# Substitutions in a minibinder against a bacterial Tat pathway signal sequence domain protein

Target, a bacterial Tat pathway signal sequence domain protein: MAQDKPAAESAPKEAIDIELNKLEPGNNGCRAFMVMHNGTARTYSNLQLDLVVFDPKGIIVDQLAVDMAPLSAGKTMVKVFEIAGHDCGNFGRVLLNDVLTCKAGDAAVEHCIDLLVPTSRAPIGFIK

Starting minibinder: MKIIKLPGGVSIEIDDEDMIFVSMSFFEEDGKYYAQALFENKKTGEKIVVTKEISEEAYNKLLASQ

The two are predicted to dock like this:
Amino acid sequence: MAQDKPAAESAPKEAIDIELNKLEPGNNGCRAFMVMHNGTARTYSNLQLDLVVFDPKGIIVDQLAVDMAPLSAGKTMVKVFEIAGHDCGNFGRVLLNDVLTCKAGDAAVEHCIDLLVPTSRAPIGFIK
Amino acid sequence: MKIIKLPGGVSIEIDDEDMIFVSMSFFEEDGKYYAQALFENKKTGEKIVVTKEISEEAYNKLLASQ
């Protein structure tokens, strides 16, 4: 693409939207709900995200891997997981640090981190 | 055997006391709606996936609670 403008919002490009929708107490920690929409033409067989969790002072308190696949082209999915050993009140922010594995069918997909668009409606931010 | 209560009002019976809940996905496929739970054995690291069909109403409630 010859354009140097970042497509910050409403751009009609392929994206995987991932929203931190809510946090609630779980059985063994803080339970996170993520709502994902696959706006790409690919069906992902692996989409393993590396998430870094910070406290309100900006200190890293956890890091975990969560695989969002399978995630079919054009579909919305809700992923629920626990961040073990923490109360939800201990968190200030989540960083989508990296994509560890990204595959469509048998083929590796490069630069999947660039497709992911994190947002949050929880009391803490979700950034890239 | 234990019964584990999961998000969305889903309960899953699991027969291994060493299994811990890891994550859950809610999705639609071929006109049907599913809850899929991932468990890990805390002693061996072995993972088990349990899939349960859910109603469209249960699925839509998760989306509407956004």
């Amino acid at each position: 693409m010859a354009q140097d403008k970042p497509a910050a919002e409403s751009a009609p490009k392929e994206a995987i939207d991932i929203e931190l929708n809510k946090l609630e107490p779980g059985n063994n920690g803080c339970r996170a709900f993520m709502v994902m929409h696959n706006g790409t033409a690919r069906t992902y067989s692996n989409l393993q995200l590396d998430l870094v969790v910070f406290d309100p002072k900006g200190i890293i308190v956890d890091q975990l891997a969560v695989d969002m696949a399978p995630l079919s082209a054009g579909k919305t999915m809700v992923k629920v997981f626990e961040i073990a050993g923490h109360d939800c009140g201990n968190f200030g922010r989540v960083l989508l640090n990296d994509v560890l594995t990204c595959k469509a069918g048998d083929a590796a997909v490069e630069h999947c981190i660039d497709l992911l668009v994190p947002t949050s409606r929880a009391p803490i931010g979700f950034i890239k | 055997m234990k019964i584990i209560k999961l998000p969305g009002g889903v309960s899953i019976e699991i027969d291994d006391e060493d299994m811990i809940f890891v994550s859950m996905s809610f999705f639609e496929e071929d006109g049907k709606y599913y809850a899929q739970a991932l468990f890990e054995n805390k002693k061996t690291g072995e993972k088990i996936v349990v899939t349960k069909e859910i109603s469209e109403e249960a699925y839509n409630k998760l989306l509407a609670s956004q």

The structures and binding effects described here, however plausible, are computed predictions and have not been measured.

## Step 1. p.Gln66Met

Gln66, the binder's last residue, rests against the target's Asn21 and Arg121. Our model estimates that p.Gln66Met boosts binding.

Methionine makes backbone hydrogen bonds with both residues and lies against the target's Asn21, Phe33, Val35 and Val78. Its flexible, nonpolar side chain probably suits this largely hydrophobic patch better than an amide does. The binder's Phe27 and Leu62 also gain contacts, with the target's Met77 and Val78 respectively. This becomes the best design so far.

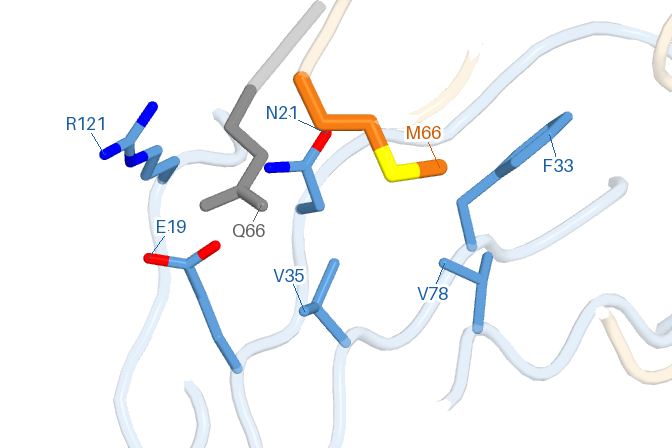
p.Gln66Met, with the old side chain gray, the new one orange and target residues blue, including Asn21, Phe33, Val35, Val78 and Arg121. The close-ups each come from a single predicted structure, whose polar contacts are dashed; only those that persist from model to model count as bonds in the text.

## Step 2. p.Val22Ser+p.Leu62Ala

Val22, in the binder's third strand, grazes the target's Val80, Phe81 and Glu82, while the helical Leu62 leans on the target's Val78. In the p.Val22Ser+p.Leu62Ala variant, the predicted bond with the target is far weaker than in the best design so far.

No reliable binding arrangement emerges, and the pair is dropped. Serine may weaken the strand and alanine may fall short of Val78, but their effects cannot be separated.

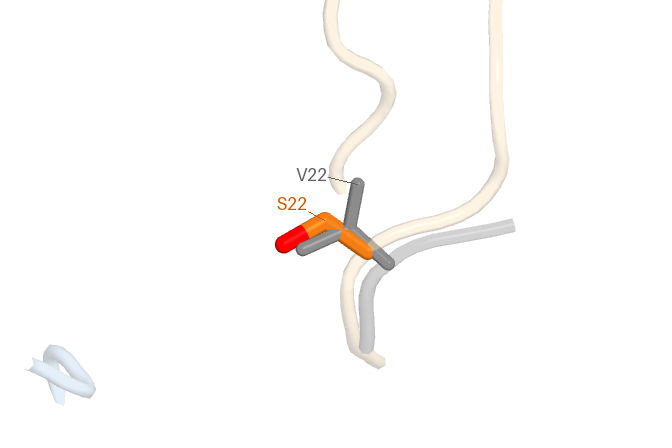
p.Val22Ser, with no target residue near enough to be drawn.

## Step 3. p.Glu28Leu

Glu28, on the binder's third strand, forms a salt bridge with the target's Lys75. Predicted affinity after p.Glu28Leu is sharply reduced.

The model cannot place this variant with confidence, and it is discarded. Leucine has no charge to offer the lysine, which plausibly explains the loss.

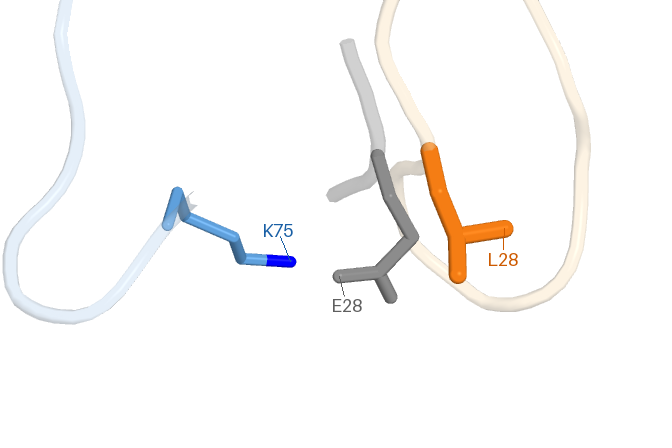
p.Glu28Leu beside the target's Lys75.

## Step 4. p.Leu63Gly

Leu63, in the binder's helix, only brushes the target's Thr76 and Val78. With p.Leu63Gly, computed affinity worsens greatly.

Glycine holds no lasting target contact, although the binder's Ser23 gains a hydrogen bond to the target's Lys79. The penalty seems large for such light contacts, so glycine may also loosen the helix leading to Met66. Leu63 stays.

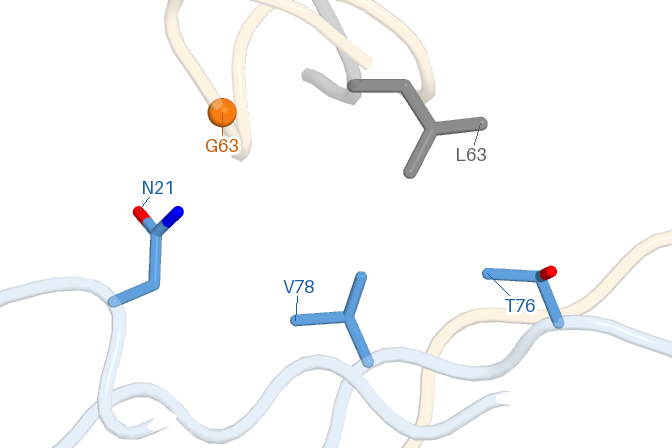
p.Leu63Gly near the target's Asn21, Thr76 and Val78.

## Step 5. p.Glu28Arg

This substitution reverses the charge of the binder's Glu28, the salt-bridge partner of the target's Lys75. The expected affinity conferred by p.Glu28Arg trails that of the best design so far by a wide margin.

The variant has no dependable docked position and is set aside. Arginine probably repels the lysine that glutamate attracts.

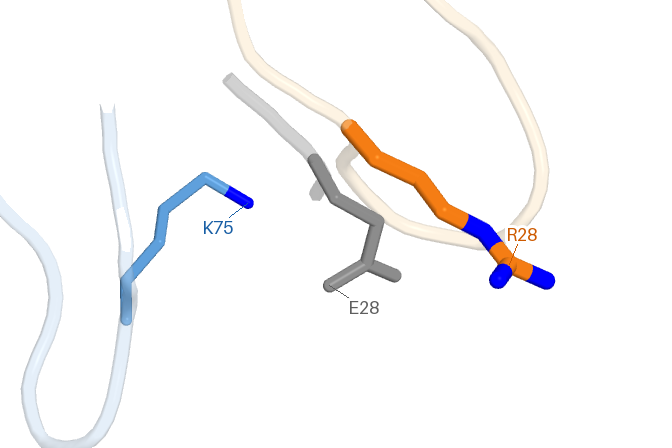
p.Glu28Arg beside the target's Lys75.

## Step 6. p.Glu28Ser

A small, neutral, polar residue replaces the binder's Glu28, which pairs with the target's Lys75. Upon p.Glu28Ser, the complex is predicted to form much less readily.

Serine scarcely reaches Lys75, and a new hydrogen bond from the binder's Ser23 to the target's Lys79 does not compensate. Polarity alone appears insufficient without glutamate's length and charge, so Glu28 is kept.

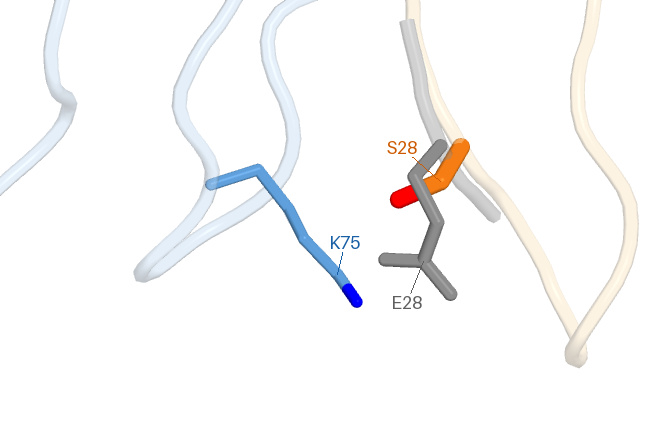
p.Glu28Ser next to the target's Lys75.

## Step 7. p.Pro7Leu

Pro7, in a binder loop, sits against the target's Arg31, Phe33 and Val80. Our model estimates that p.Pro7Leu severely diminishes binding.

The geometry of the complex becomes uncertain, and the substitution is rejected. Leucine may be too bulky here or may reshape the loop, though no contacts are available to confirm either idea.

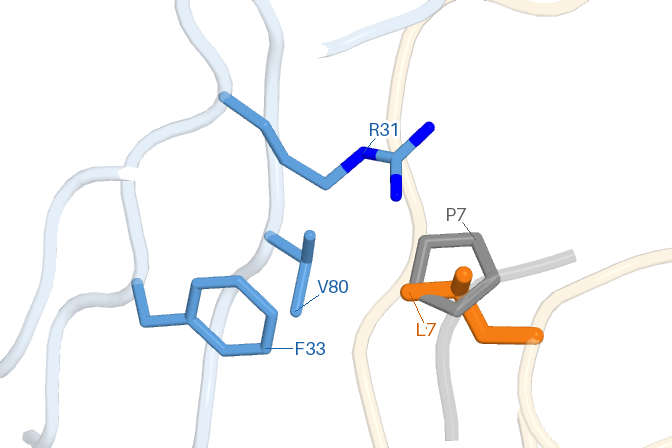
p.Pro7Leu near the target's Arg31, Phe33 and Val80.

## Step 8. p.Ser25Tyr+p.Phe26Trp

The binder's Ser25 touches the target's Met77 and hydrogen-bonds to its Lys79. Its neighbor Phe26 pairs backbone to backbone with the target's Val78 and lies over Val78 and Val80. In the p.Ser25Tyr+p.Phe26Trp variant, the modelled bond with the target is much weaker than in the best design so far.

No trustworthy complex results, and neither change is kept. Enlarging two adjacent side chains may hold the paired strands apart, though either alone could be responsible.

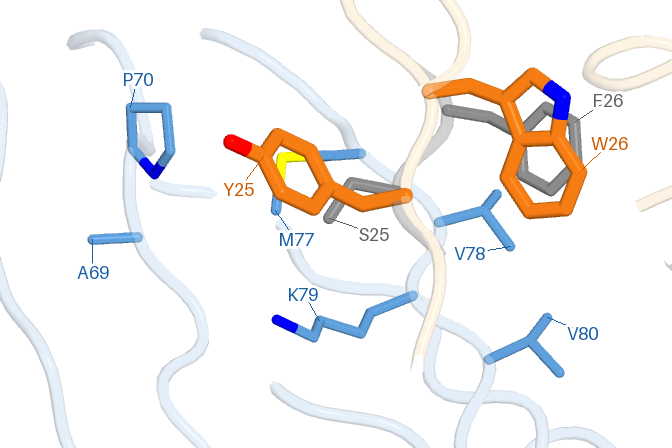
p.Ser25Tyr+p.Phe26Trp, with target residues including Met77, Val78, Lys79 and Val80.

## Step 9. p.Ser23Asn+p.Leu63Tyr

The binder's Ser23 lies against the target's Phe81, and its Leu63 skims the target's Thr76 and Val78. Predicted affinity after p.Ser23Asn+p.Leu63Tyr is reduced.

Both new residues touch more of the target: Asn23 meets Lys79 and Phe81, and Tyr63 meets Val35, Thr76 and Val78. However, the binder's Met66 loses the target's Val35, and its Phe21 loses the target's Glu82. The added bulk may displace better contacts, although neither substitution can be singled out. Both are dropped.

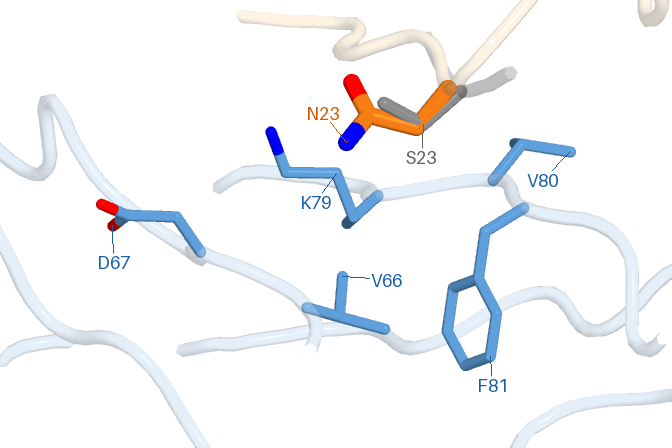
p.Ser23Asn, with target residues including Lys79, Val80 and Phe81.

## Step 10. p.Met24Trp

The binder's Met24 forms a backbone-to-backbone hydrogen bond with the target's Val80. With p.Met24Trp, computed affinity worsens.

Tryptophan keeps that bond and adds its ring against Val80, but the binder shifts. Its Ser25, Glu29 and Val49 gain contacts with the target's Lys79, Lys75 and Pro70, respectively. Meanwhile, its Pro7 leaves the target's Arg31 and Val80, and its Phe21 leaves the target's Glu82. The large ring seems to force a poorer overall fit, so Met24 stays.

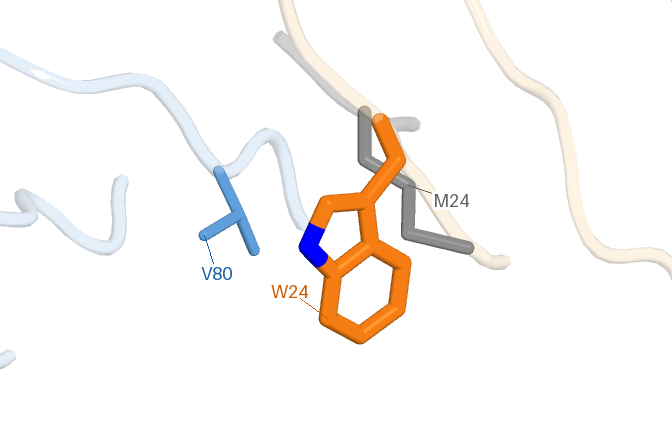
p.Met24Trp beside the target's Val80.

## Step 11. p.Pro7Ala+p.Phe26Leu

The binder's Pro7 contacts the target's Arg31, Phe33 and Val80, while its Phe26 bonds to the backbone of the target's Val78 and covers Val78 and Val80. The expected affinity conferred by p.Pro7Ala+p.Phe26Leu roughly equals that of the best design so far.

The binder, however, docks differently. Ala7 has no persistent contact, and Leu26 pairs with the backbone of Val80 in place of Val78, suggesting a slip in strand register. This result therefore says little about either substitution in the original arrangement, and the pair is not adopted.

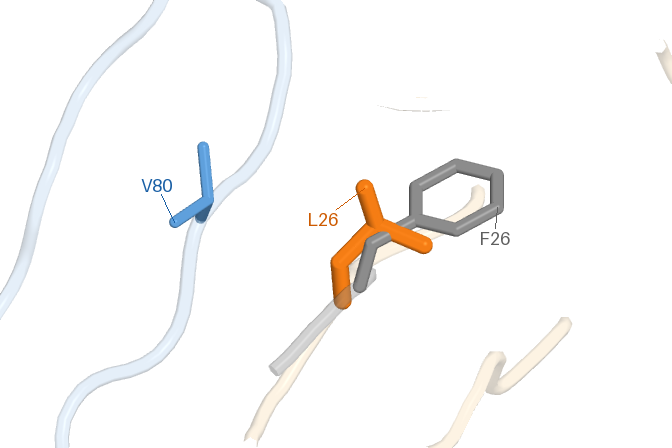
p.Phe26Leu by the target's Val80, with the old binder superimposed on the new pose.

## Step 12. p.Ser23Ala+p.Leu62Val

The binder's Ser23 rests on the target's Phe81, and its Leu62 on the target's Val78. Upon p.Ser23Ala+p.Leu62Val, the complex is predicted to form more readily.

Both smaller residues keep those partners. The binder's Phe21 gains the target's Arg31, and its Glu28 gains hydrogen bonds to the target's Ser72, one involving backbone. The binder's Pro7 loses Arg31 and Val80 of the target, and its Ser25 loses the bond to Lys79. Compact nonpolar side chains may let the surfaces settle together better, but the credit cannot be divided. This is now the best design so far.

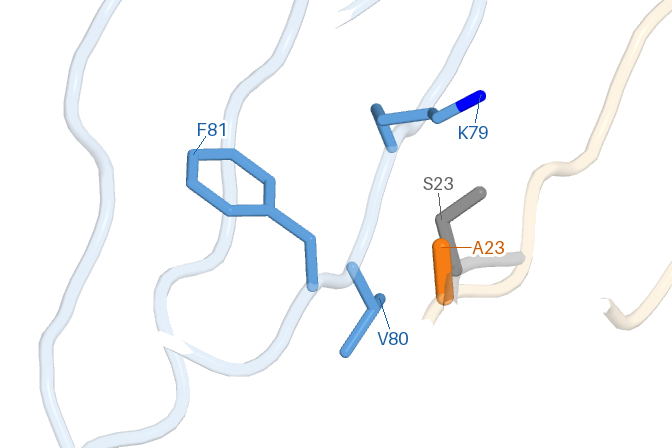
p.Ser23Ala near the target's Lys79, Val80 and Phe81.

## Step 13. p.Glu28Lys

The binder's Glu28 now hydrogen-bonds to the target's Ser72 and lies alongside its Lys75. Our model estimates that p.Glu28Lys greatly diminishes binding.

No convincing placement is found, and the variant is discarded. As with arginine, a positive charge near Lys75 is probably unfavorable, and lysine cannot accept hydrogen bonds as a carboxylate does.

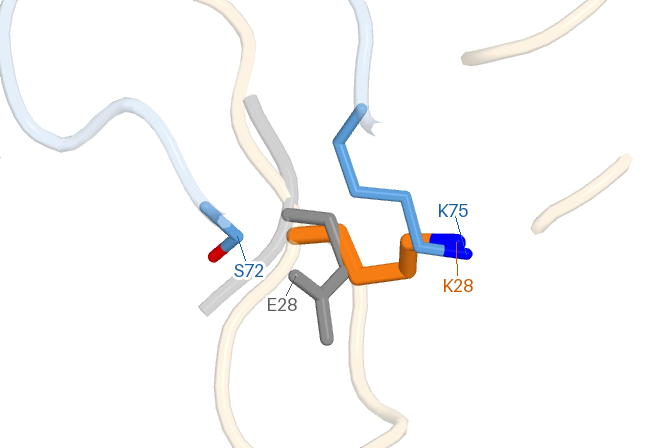
p.Glu28Lys near the target's Ser72 and Lys75, with the variant superimposed on the earlier design's pose.

## Step 14. p.Phe21Gln

Phe21, on the binder's third strand, spans the target's Arg31, Val80 and Glu82. In the p.Phe21Gln variant, the predicted bond with the target is far weaker than in the best design so far.

Glutamine makes only a glancing contact with the target's Asn27, and the binder's Ser25 loses the target's Met77. A flat, hydrophobic ring probably covers the valine and the aliphatic stems of the charged residues better than an amide can. Phe21 is retained.

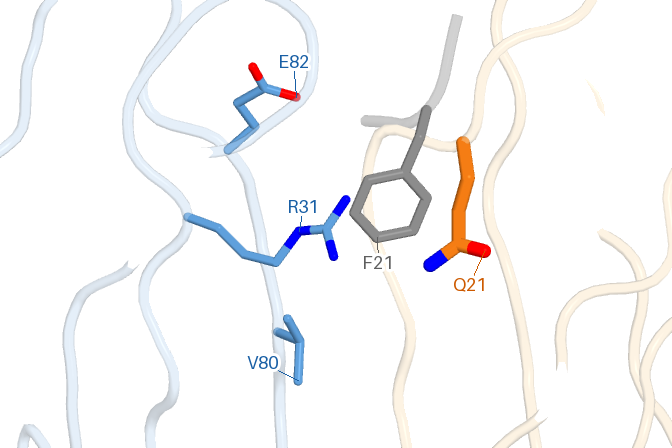
p.Phe21Gln near the target's Arg31, Val80 and Glu82.

## Step 15. p.Phe27Arg

The binder's Phe27 nestles against the target's Pro70 and Met77. Predicted affinity after p.Phe27Arg is drastically reduced.

The binder's position on the target becomes unclear, and the substitution is not kept. Proline and methionine offer a nonpolar surface, which likely favors a hydrophobic ring over a charged group.

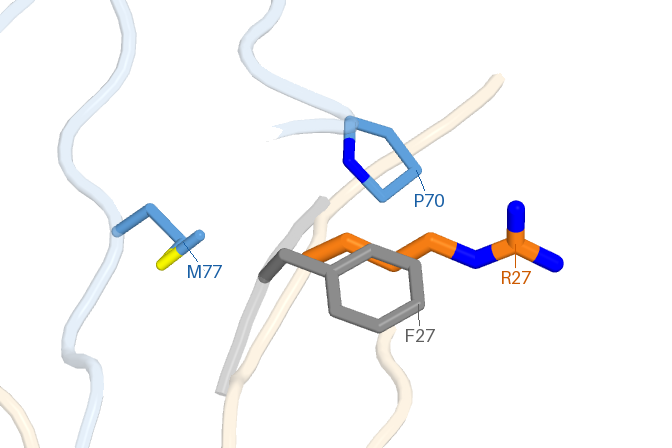
p.Phe27Arg near the target's Pro70 and Met77, with the variant overlaid on the earlier design's pose.

## Step 16. p.Phe21Tyr+p.Phe27Ser

The binder's Phe21 covers the target's Arg31, Val80 and Glu82, and its Phe27 covers the target's Pro70 and Met77. With p.Phe21Tyr+p.Phe27Ser, computed affinity worsens markedly.

The model settles on no credible complex, and the pair is dropped. Losing the ring at position 27 could suffice, consistent with step 15, so tyrosine at position 21 cannot be judged on its own.

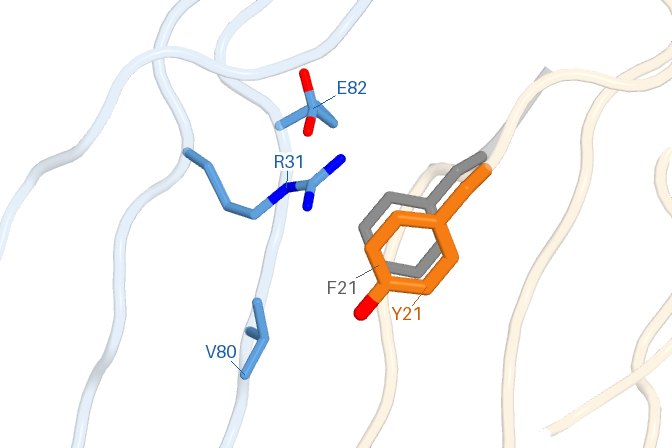
p.Phe21Tyr near the target's Arg31, Val80 and Glu82, with the variant overlaid on the earlier design's pose.

## Step 17. p.Met24Leu

The binder's Met24 pairs through its backbone with the target's Val80. The expected affinity conferred by p.Met24Leu about equals that of the best design so far.

Leucine preserves the bond, and the binder's Ser25 regains its hydrogen bond to the target's Lys79. The position seems to contribute mainly through its backbone, tolerating a medium-sized side chain better than tryptophan. With no clear gain, Met24 remains.

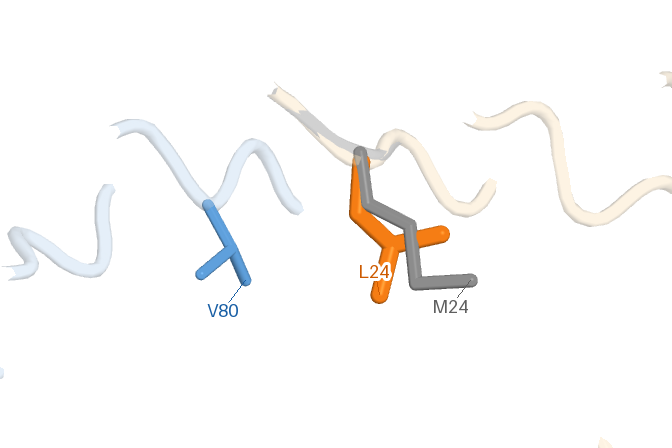
p.Met24Leu beside the target's Val80.

## The resulting design and what the target favors

The best design overall comes from step 12 and carries p.Ser23Ala+p.Leu62Val+p.Gln66Met. It is predicted to bind far better than the starting design, with a confidently modelled interface.

Final minibinder: MKIIKLPGGVSIEIDDEDMIFVAMSFFEEDGKYYAQALFENKKTGEKIVVTKEISEEAYNKVLASM

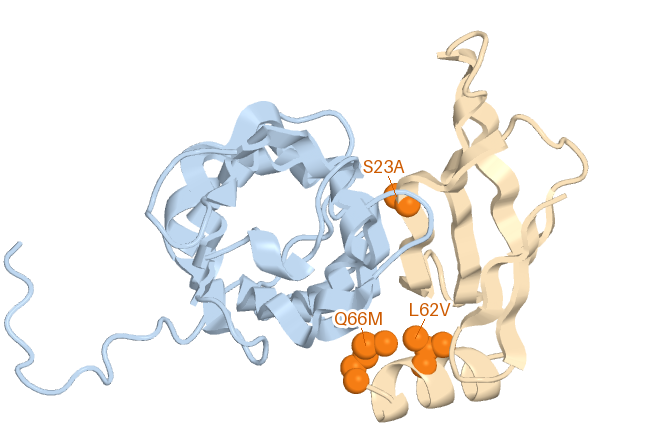
The final complex, with the target pale blue, the binder pale orange and the side chains that differ from the start as orange spheres.

The predictions favor a binder that pairs a strand with the target's own, here through backbone bonds from Val22, Met24 and Phe26 to the target's Glu82, Val80 and Val78. Along this binder strand, they favor phenylalanine at position 21 against the target's Arg31, Val80 and Glu82, and at position 27 against its Pro70 and Met77. Position 28 calls for glutamate, near the target's Ser72 and Lys75, as all four replacements are computed to be far worse. Position 24 accepts methionine or leucine.

Beyond the strand, the predictions favor methionine at binder position 66, over the target's Phe33, Val35 and Val78. The binder's helix adds a hydrogen bond from Tyr59 to the backbone of the target's Thr76, which Leu63 also touches. Small nonpolar residues at binder positions 23 and 62, facing the target's Phe81 and Val78, are favored as a pair.

The predictions argue against a positive charge near the target's Lys75, polar replacements for the rings of the binder's Phe21 and Phe27, glycine at its position 63, leucine at its position 7, and extra bulk in the middle of the paired strand.